User: The target is an aminoglycoside phosphotransferase from Streptomyces: MYSPPPDPDTEQRIRTHHARTAEALDVRVEPGGEFWGWAGRTLGAPARTSTGAPVWLRLVSAPQDKASGKLWDGALDAQHAFGDLDGHRPALLAVHDAVDDGTSYRAELSVRVDEPVLSDDPILQHDLQLPDSWWKELSGSLEKVSAVDTGRVAVRRQYMDRAIPEFVGIPAPAVTRLSTAHADVHWANLIASPLRILDWEGWGRA

The starting binder is a nanobody, numbered sequentially along its chain: DVQLQESGGGLVQAGGSLRLSCAASGSIFRFYQMGWWRQAPGKEREFVARILIDDSIKLADSVKGRFTISIDSAENTLALQMNRLKPEDTAVYYCFAIRFGDYWGQGTQVTVSS

The two are predicted to dock like this:
């Protein structure tokens, strides 16, 4: 569920640190656009830099002893591996970490993408009339990702083993080779004009 | 990794001037933010000045009109020009930077004698 955390004290701590990181990164959060991730695990909001450029400020929190590894470092490692992917990946501009009372907080500041995603549903319910050039750009971007060598293991492998039978209605294919992948490409993570690919935290070898 | 190294601290009489420098490993233009914080004995670290990647500058109210922050691209350094120094400016001055994490120098002592 995409909602604030059920514990009001946890919600208040996340909001407090989101505001502290906005101050530290010298961005102004805009009203009316906050977004809570699944089960209130993250808080994102639109913001502007000191010169008015649109940005997105996302706060992740975890117990200090669990603030490492795949999901915690996913967006940062993606920025190191892929950059802005020739304009097809929103650039990560800054990361700011803080610790308070045994909790780690990571703020991720990114270029904001205001265009809507292609579908609210990861599974396409209707035919999209996208031009051939868009499909070529998507395919080219995925090929660039697959060409990068990494020891990082994609978070979504178990999901794909379950999702292919559930959504496509065939058994998951046996995988005999792994390559680098975004690991969460679906219609709710894609933007048409121009192509943008979102949600990079789960990438790795798949 | 990022390494920051301060220089230019020292002892100066009240009313005098000092120029601090902070050398960075790699290009100084890669940082989202660079700046200066200071810590006087027995006090918490306090903000002095920062410059953002878009050249936006902010100074603490206590140093406005006396301090100037700048980037020297030829030397690949961040500078802090401190004029009309007061005894209350006595502190360890730390260079900091933000990009993909927070980075701090080891500090340089500034002592302003009355």
């Amino acid at each position: 569920m995409y909602s604030p955390p059920p514990d009001p004290d946890t919600e208040q701590r996340i909001r407090t640190h989101h505001a502290r990181t906005a101050e530290a990164l010298d961005v102004r959060v805009e009203p009316g656009g906050e977004f809570w991730g699944w089960a209130g695990r993250t808080l994102g909001a639109p913001a502007r830099t000191s010169t008015g450029a649109p940005v997105w400020l996302r706060l992740v929190s975890a117990p200090q002893d669990k603030a490492s590894g795949k999901l915690w470092d996913g967006a940062l490692d993606a920025q190191h591996a892929f950059g802005d992917l020739d304009g097809h990946r929103p650039a990560l501009l800054a990361v700011h970490d803080a610790v308070d009372d045994g909790t780690s907080y990571r703020a991720e500041l990114s270029v904001r993408v205001d265009e809507p995603v292609l579908s609210d549903d990861p599974i396409l319910q209707h035919d999209l009339q996208l031009p051939d050039s868009w499909w070529k750009e998507l395919s080219g971007s995925l090929e660039k990702v697959s060409a990068v060598d990494t020891g990082r293991v994609a978070v979504r492998r178990q999901y794909m083993d379950r999702a292919i039978p559930e959504f496509v209605g065939i058994p998951a294919p046996a995988v005999t080779r792994l390559s680098t992948a975004h690991a969460d490409v679906h219609w709710a993570n894609l933007i048409a004009s121009p192509l943008r690919i979102l949600d990079w935290e789960g990438w790795g070898r798949a | 990794d990022v390494q920051l190294q301060e220089s230019g601290g020292g002892l100066v009489q009240a009313g005098g001037s000092l120029r601090l420098s902070c050398a960075a490993s790699g290009s100084i233009f890669r940082f989202y933010q660079m700046g200066w914080w200071r810590q006087a004995p027995g006090k918490e670290r306090e903000f002095v000045a920062r410059i953002l990647i878009d050249d936006s500058i902010k100074l603490a109210d206590s140093v406005k009109g006396r301090f100037t922050i700048s980037i020297d691209s030829a030397e690949n350094t961040l500078a802090l020009q401190m004029n009309r120094l007061k005894p209350e400016d006595t502190a360890v001055y730390y260079c900091f930077a933000i990009r993909f994490g927070d980075y701090w120098g080891q500090g340089t002592q500034v002592t302003v004698s009355s």

Where does it sit?

Model: Nothing here is measured in a lab; the structures and every outcome come from computer prediction. The binder's CDR1 meets the target's helix end at Ala24 and Leu25, while CDR2 faces loop residues Asp26, Ser50 and Thr51. CDR3 runs along the target's Leu93 to His96 strand and reaches the helix carrying Leu76, Gln79 and His80.

User: Give me a call on Arg99Gly: keep, cut, or indifferent?

Model: Cut; predicted binding worsens sharply. Arg99, in CDR3, makes a backbone hydrogen bond with the main chain of the target's Val95, and the mutant has no reliable pose. Glycine could make that same bond, so its flexibility or the missing side chain may be what unsettles the loop.

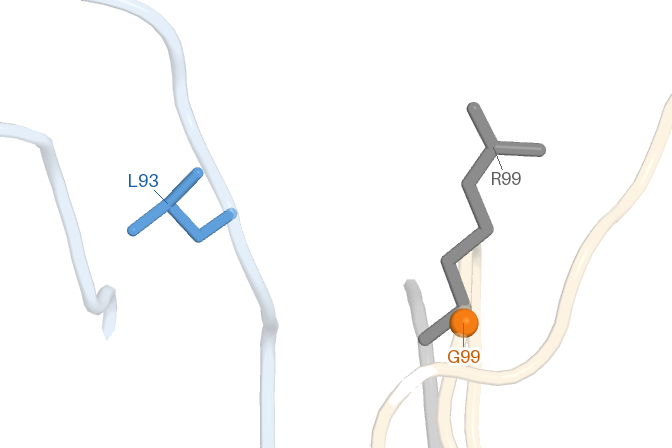
Arg99Gly overlaid on the earlier pose near target Leu93, with the old side chain gray, the new residue orange and the target blue. The close-ups each come from a single predicted structure, whose polar contacts are dashed; a bond that most other predictions lack is treated as absent in the text.

User: Does Ile28Thr weaken the interaction?

Model: No, the predicted interaction tightens, and this becomes the best design so far. Neither residue at this CDR1 position touches the target consistently. Elsewhere, the binder's Arg99 gains a hydrogen bond to the target's Leu93 backbone, while Asp54 loses its bond to target Ser50 and Phe100 leaves target Ala94. The benefit is probably indirect, perhaps a shift in how the loops settle.

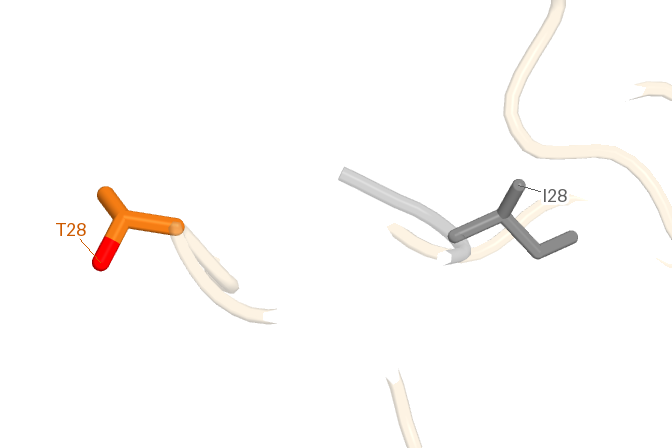
Ile28Thr, with the old binder overlaid on the new pose and no target residue near enough to draw.

User: What does Phe100Ser do to affinity?

Model: It greatly reduces predicted affinity. The ring of Phe100, in CDR3, rests against the target's Leu76, Gln79, His80 and Leu92. With serine, no convincing complex emerges. A small polar side chain cannot cover those leucines, which suggests the ring is an anchor.

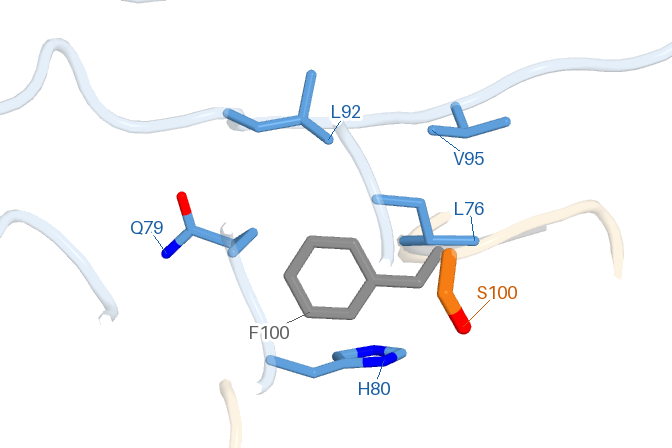
Phe100Ser beside target Leu76, Gln79, His80, Leu92 and Val95.

User: Is the Thr28Asp mutant worse at binding than the best design so far?

Model: Yes, it is predicted to be far worse, with no dependable placement on the target. Thr28 has no stable contact to lose, so contacts don't explain this. A negative charge here may disturb the shape of CDR1.

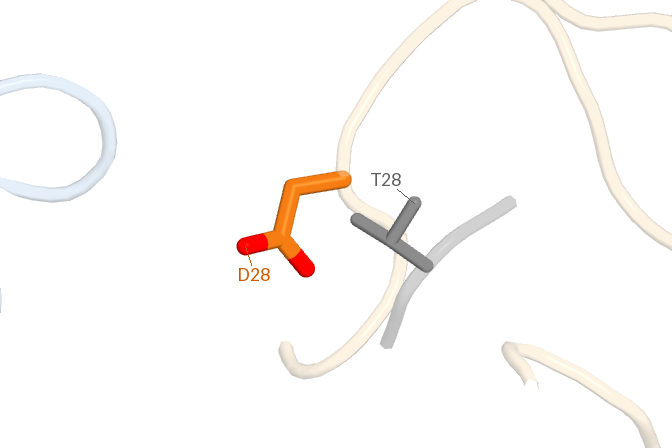
Thr28Asp, with no target residue close enough to show.

User: Does Gln33Pro favor binding or disfavor it?

Model: The prediction strongly disfavors it. Gln33, in CDR1, hydrogen-bonds to the backbone of the target's Ala24, whereas the proline mutant finds no trustworthy pose. Proline has no hydrogen bond donor and restricts the binder's backbone, and either could matter.

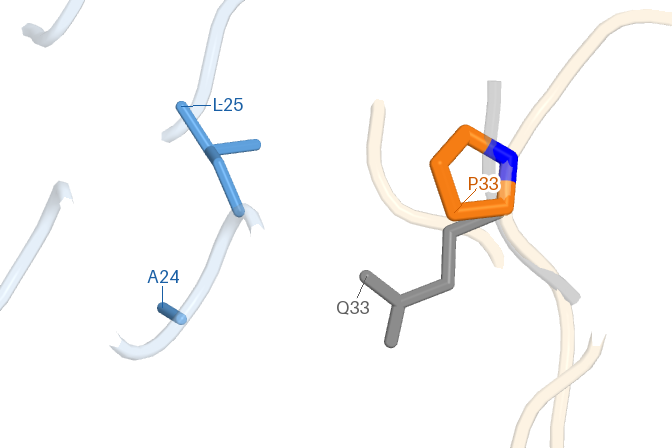
Gln33Pro overlaid on the earlier pose, beside target Ala24 and Leu25.

User: After Asp102Lys, does the binder attach better than before?

Model: No, it is expected to attach much less well. Asp102, in CDR3, lies against the target's His96 and hydrogen-bonds to it. Lysine keeps the touch but loses the bond. The binder's Ile98 also leaves target Leu25, and Gly101 loses its backbone bond to target Val95. A positive charge near the target's His96 and Asp97 seems a poor substitute for an acceptor that holds the loop down.

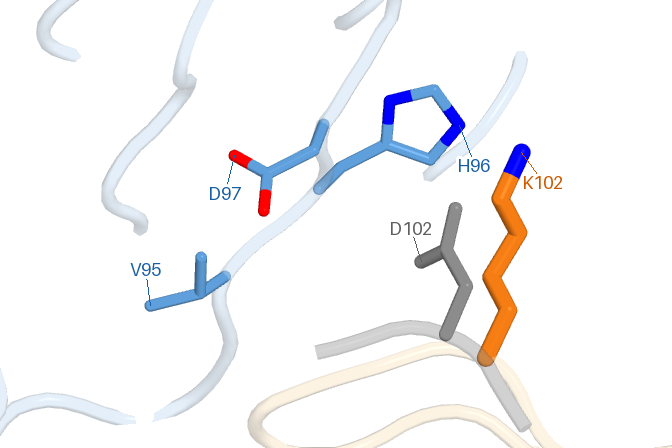
Asp102Lys beside target Val95, His96 and Asp97.

User: What is the call on Gln33Lys: keep, cut, or indifferent?

Model: Keep; predicted binding improves, so the best design so far now carries Ile28Thr + Gln33Lys. Lysine preserves the hydrogen bond to the target's Ala24 backbone and adds a salt bridge with its Asp26, which already pairs with the binder's Arg50. A long, positively charged donor appears to suit a spot offering both a backbone carbonyl and an acid.

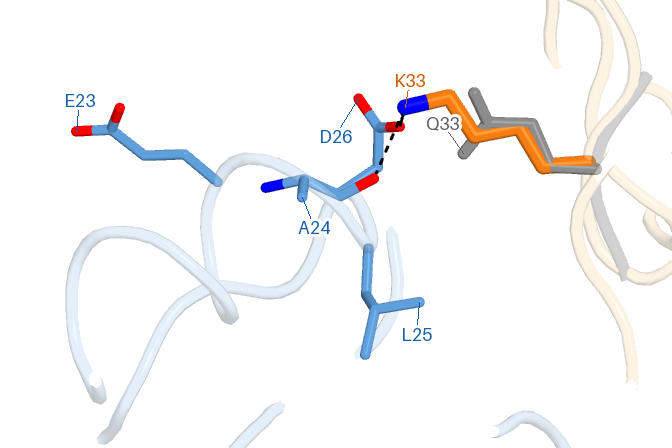
Gln33Lys beside target Glu23, Ala24, Leu25 and Asp26.

User: Does Ser56Ala weaken the interaction?

Model: No, the modelled interaction is essentially unaffected, and Ser56 stays. Its hydroxyl, in CDR2, hydrogen-bonds to the target's Ser50, which alanine only grazes. The bond seems to add little, perhaps because water can satisfy the same groups.

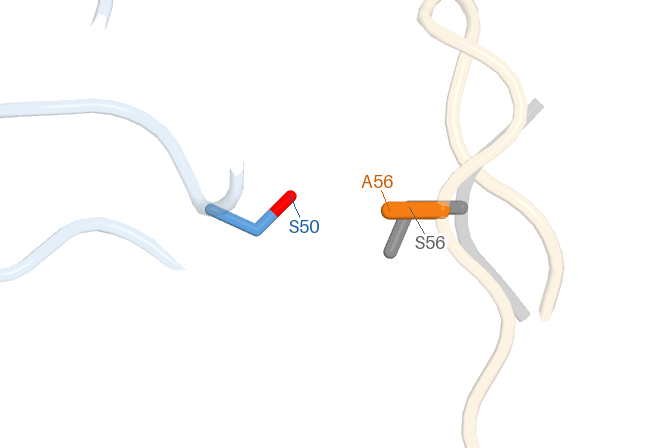
Ser56Ala beside target Ser50.

User: What does Leu52Met do to affinity?

Model: It leaves predicted affinity about where it is, so Leu52 remains. Both side chains lean on the target's Asp26 from CDR2. They are nonpolar and similar in size, and this contact apparently doesn't depend on their exact shape.

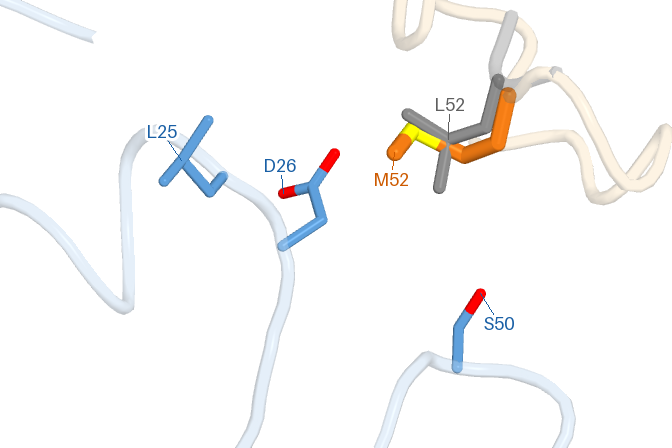
Leu52Met beside target Leu25, Asp26 and Ser50.

User: Is the Asp54Glu mutant a worse binder than the best design so far?

Model: No, it is predicted to be equivalent, and Asp54 is retained. In the best design so far, this CDR2 residue hydrogen-bonds to the target's Thr51 and, once again, to its Ser50. Glutamate keeps the Ser50 bond and still rests on Thr51, but loses the bond to it. Either acid seems adequate for this polar loop.

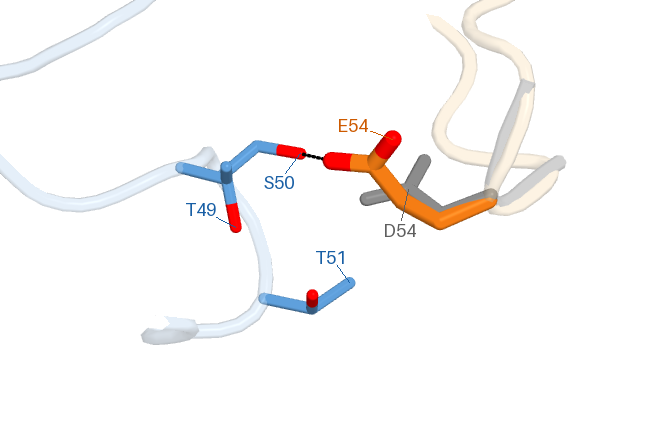
Asp54Glu beside target Thr49, Ser50 and Thr51.

User: Does Lys33Ile favor binding or disfavor it?

Model: It disfavors predicted binding, so lysine stays. Isoleucine gains a nonpolar contact with the target's Leu25 but gives up both the Ala24 hydrogen bond and the Asp26 salt bridge. Taken with glutamine and proline, this suggests the position needs a donor, ideally a charged one.

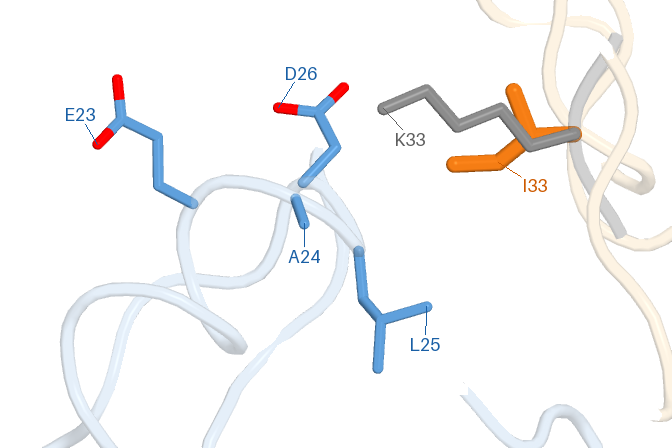
Lys33Ile beside target Glu23, Ala24, Leu25 and Asp26.

User: With Gly101Arg, does the binder attach better?

Model: No, it is computed to attach about as before, and glycine stays. Gly101, in CDR3, forms a backbone hydrogen bond with the target's Val95, while arginine merely brushes that residue. There seems to be room for a large side chain, though it gains nothing.

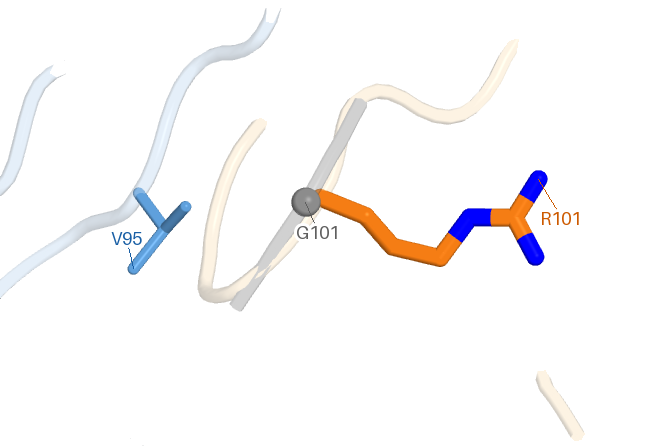
Gly101Arg beside target Val95.

User: And Tyr32Arg: keep, cut, or indifferent?

Model: Cut; predicted binding worsens. Tyr32, in CDR1, sits against the target's Leu25, Ala94 and Leu109 and hydrogen-bonds to the Leu25 backbone. Arginine retains only the Leu109 contact. In CDR2, Asp54 and Ser56 also lose their bonds to the target's Thr51 and Ser50, respectively. This nonpolar patch probably suits a ring with a hydroxyl better than a flexible, charged chain.

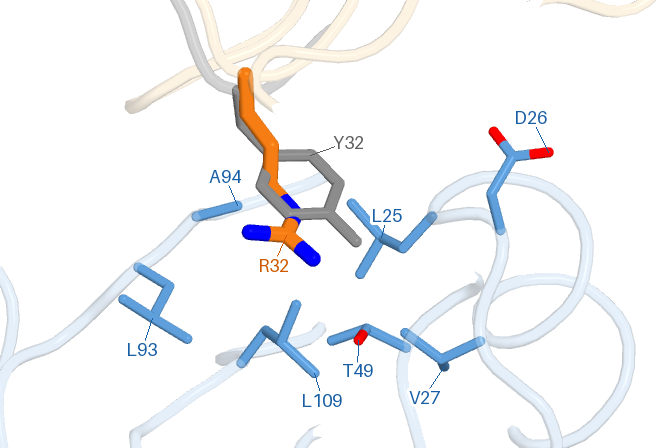
Tyr32Arg among target Leu25, Asp26, Val27, Thr49, Leu93, Ala94 and Leu109.

User: Does Asp102Tyr weaken the interaction?

Model: Yes, it weakens the predicted interaction, so aspartate stays. Tyrosine makes no lasting contact with the target, forfeiting the hold on its His96, and the binder's Gly101 again loses its bond to target Val95. Since both lysine and tyrosine lose the His96 hydrogen bond, a short acidic side chain looks like the better match.

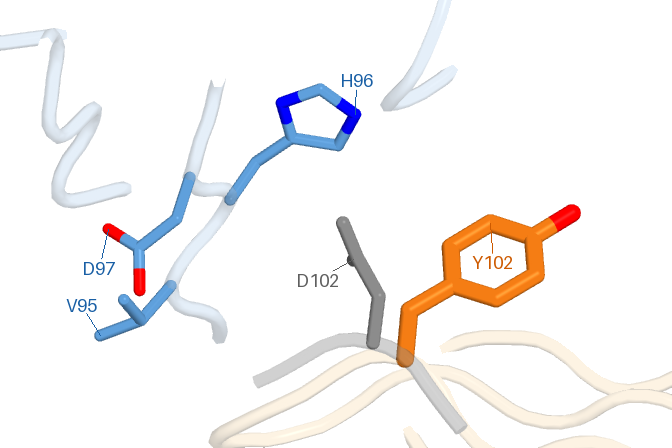
Asp102Tyr beside target Val95, His96 and Asp97.

User: What does Gly101Ser do to affinity?

Model: It leaves predicted affinity roughly unchanged, and is not carried forward. Like arginine, serine trades the backbone bond with the target's Val95 for a glancing contact. That bond looks dispensable, so its loss alone probably doesn't explain the results at binder position 102.

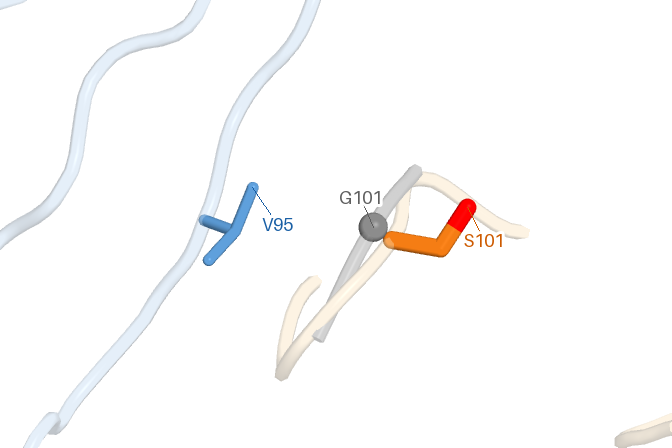
Gly101Ser beside target Val95.

User: Which design is best overall?

Model: The one with Ile28Thr + Gln33Lys, which has a confidently modelled interface and is predicted to bind far better than the start: DVQLQESGGGLVQAGGSLRLSCAASGSTFRFYKMGWWRQAPGKEREFVARILIDDSIKLADSVKGRFTISIDSAENTLALQMNRLKPEDTAVYYCFAIRFGDYWGQGTQVTVSS

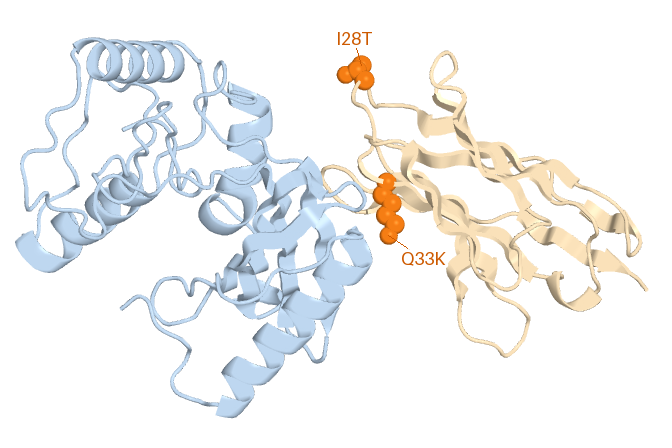
The whole final complex, with the target pale blue, the binder pale orange and the side chains that differ from the start as orange spheres.

User: What does this target want from a binder?

Model: The predictions favor aromatic residues on its nonpolar patches: the binder's Phe100 against the target's Leu76, Gln79, His80 and Leu92, and Tyr32 against its Leu25, Ala94 and Leu109. They also favor a positively charged donor, Lys33, for the target's Ala24 and Asp26, a short acid, Asp102, for its His96, and Arg99 along its Leu93 to Val95 strand. Threonine is preferred at binder position 28, despite making no steady contact.

Binder positions 52, 54 and 56 tolerate the conservative swaps tried, and 101 accepts a small or large side chain. The binder's Arg50 and Ile98 touch the target but are untested. The predictions argue against aspartate at binder position 28, arginine at 32, proline or isoleucine at 33, glycine at 99, serine at 100, and lysine or tyrosine at 102.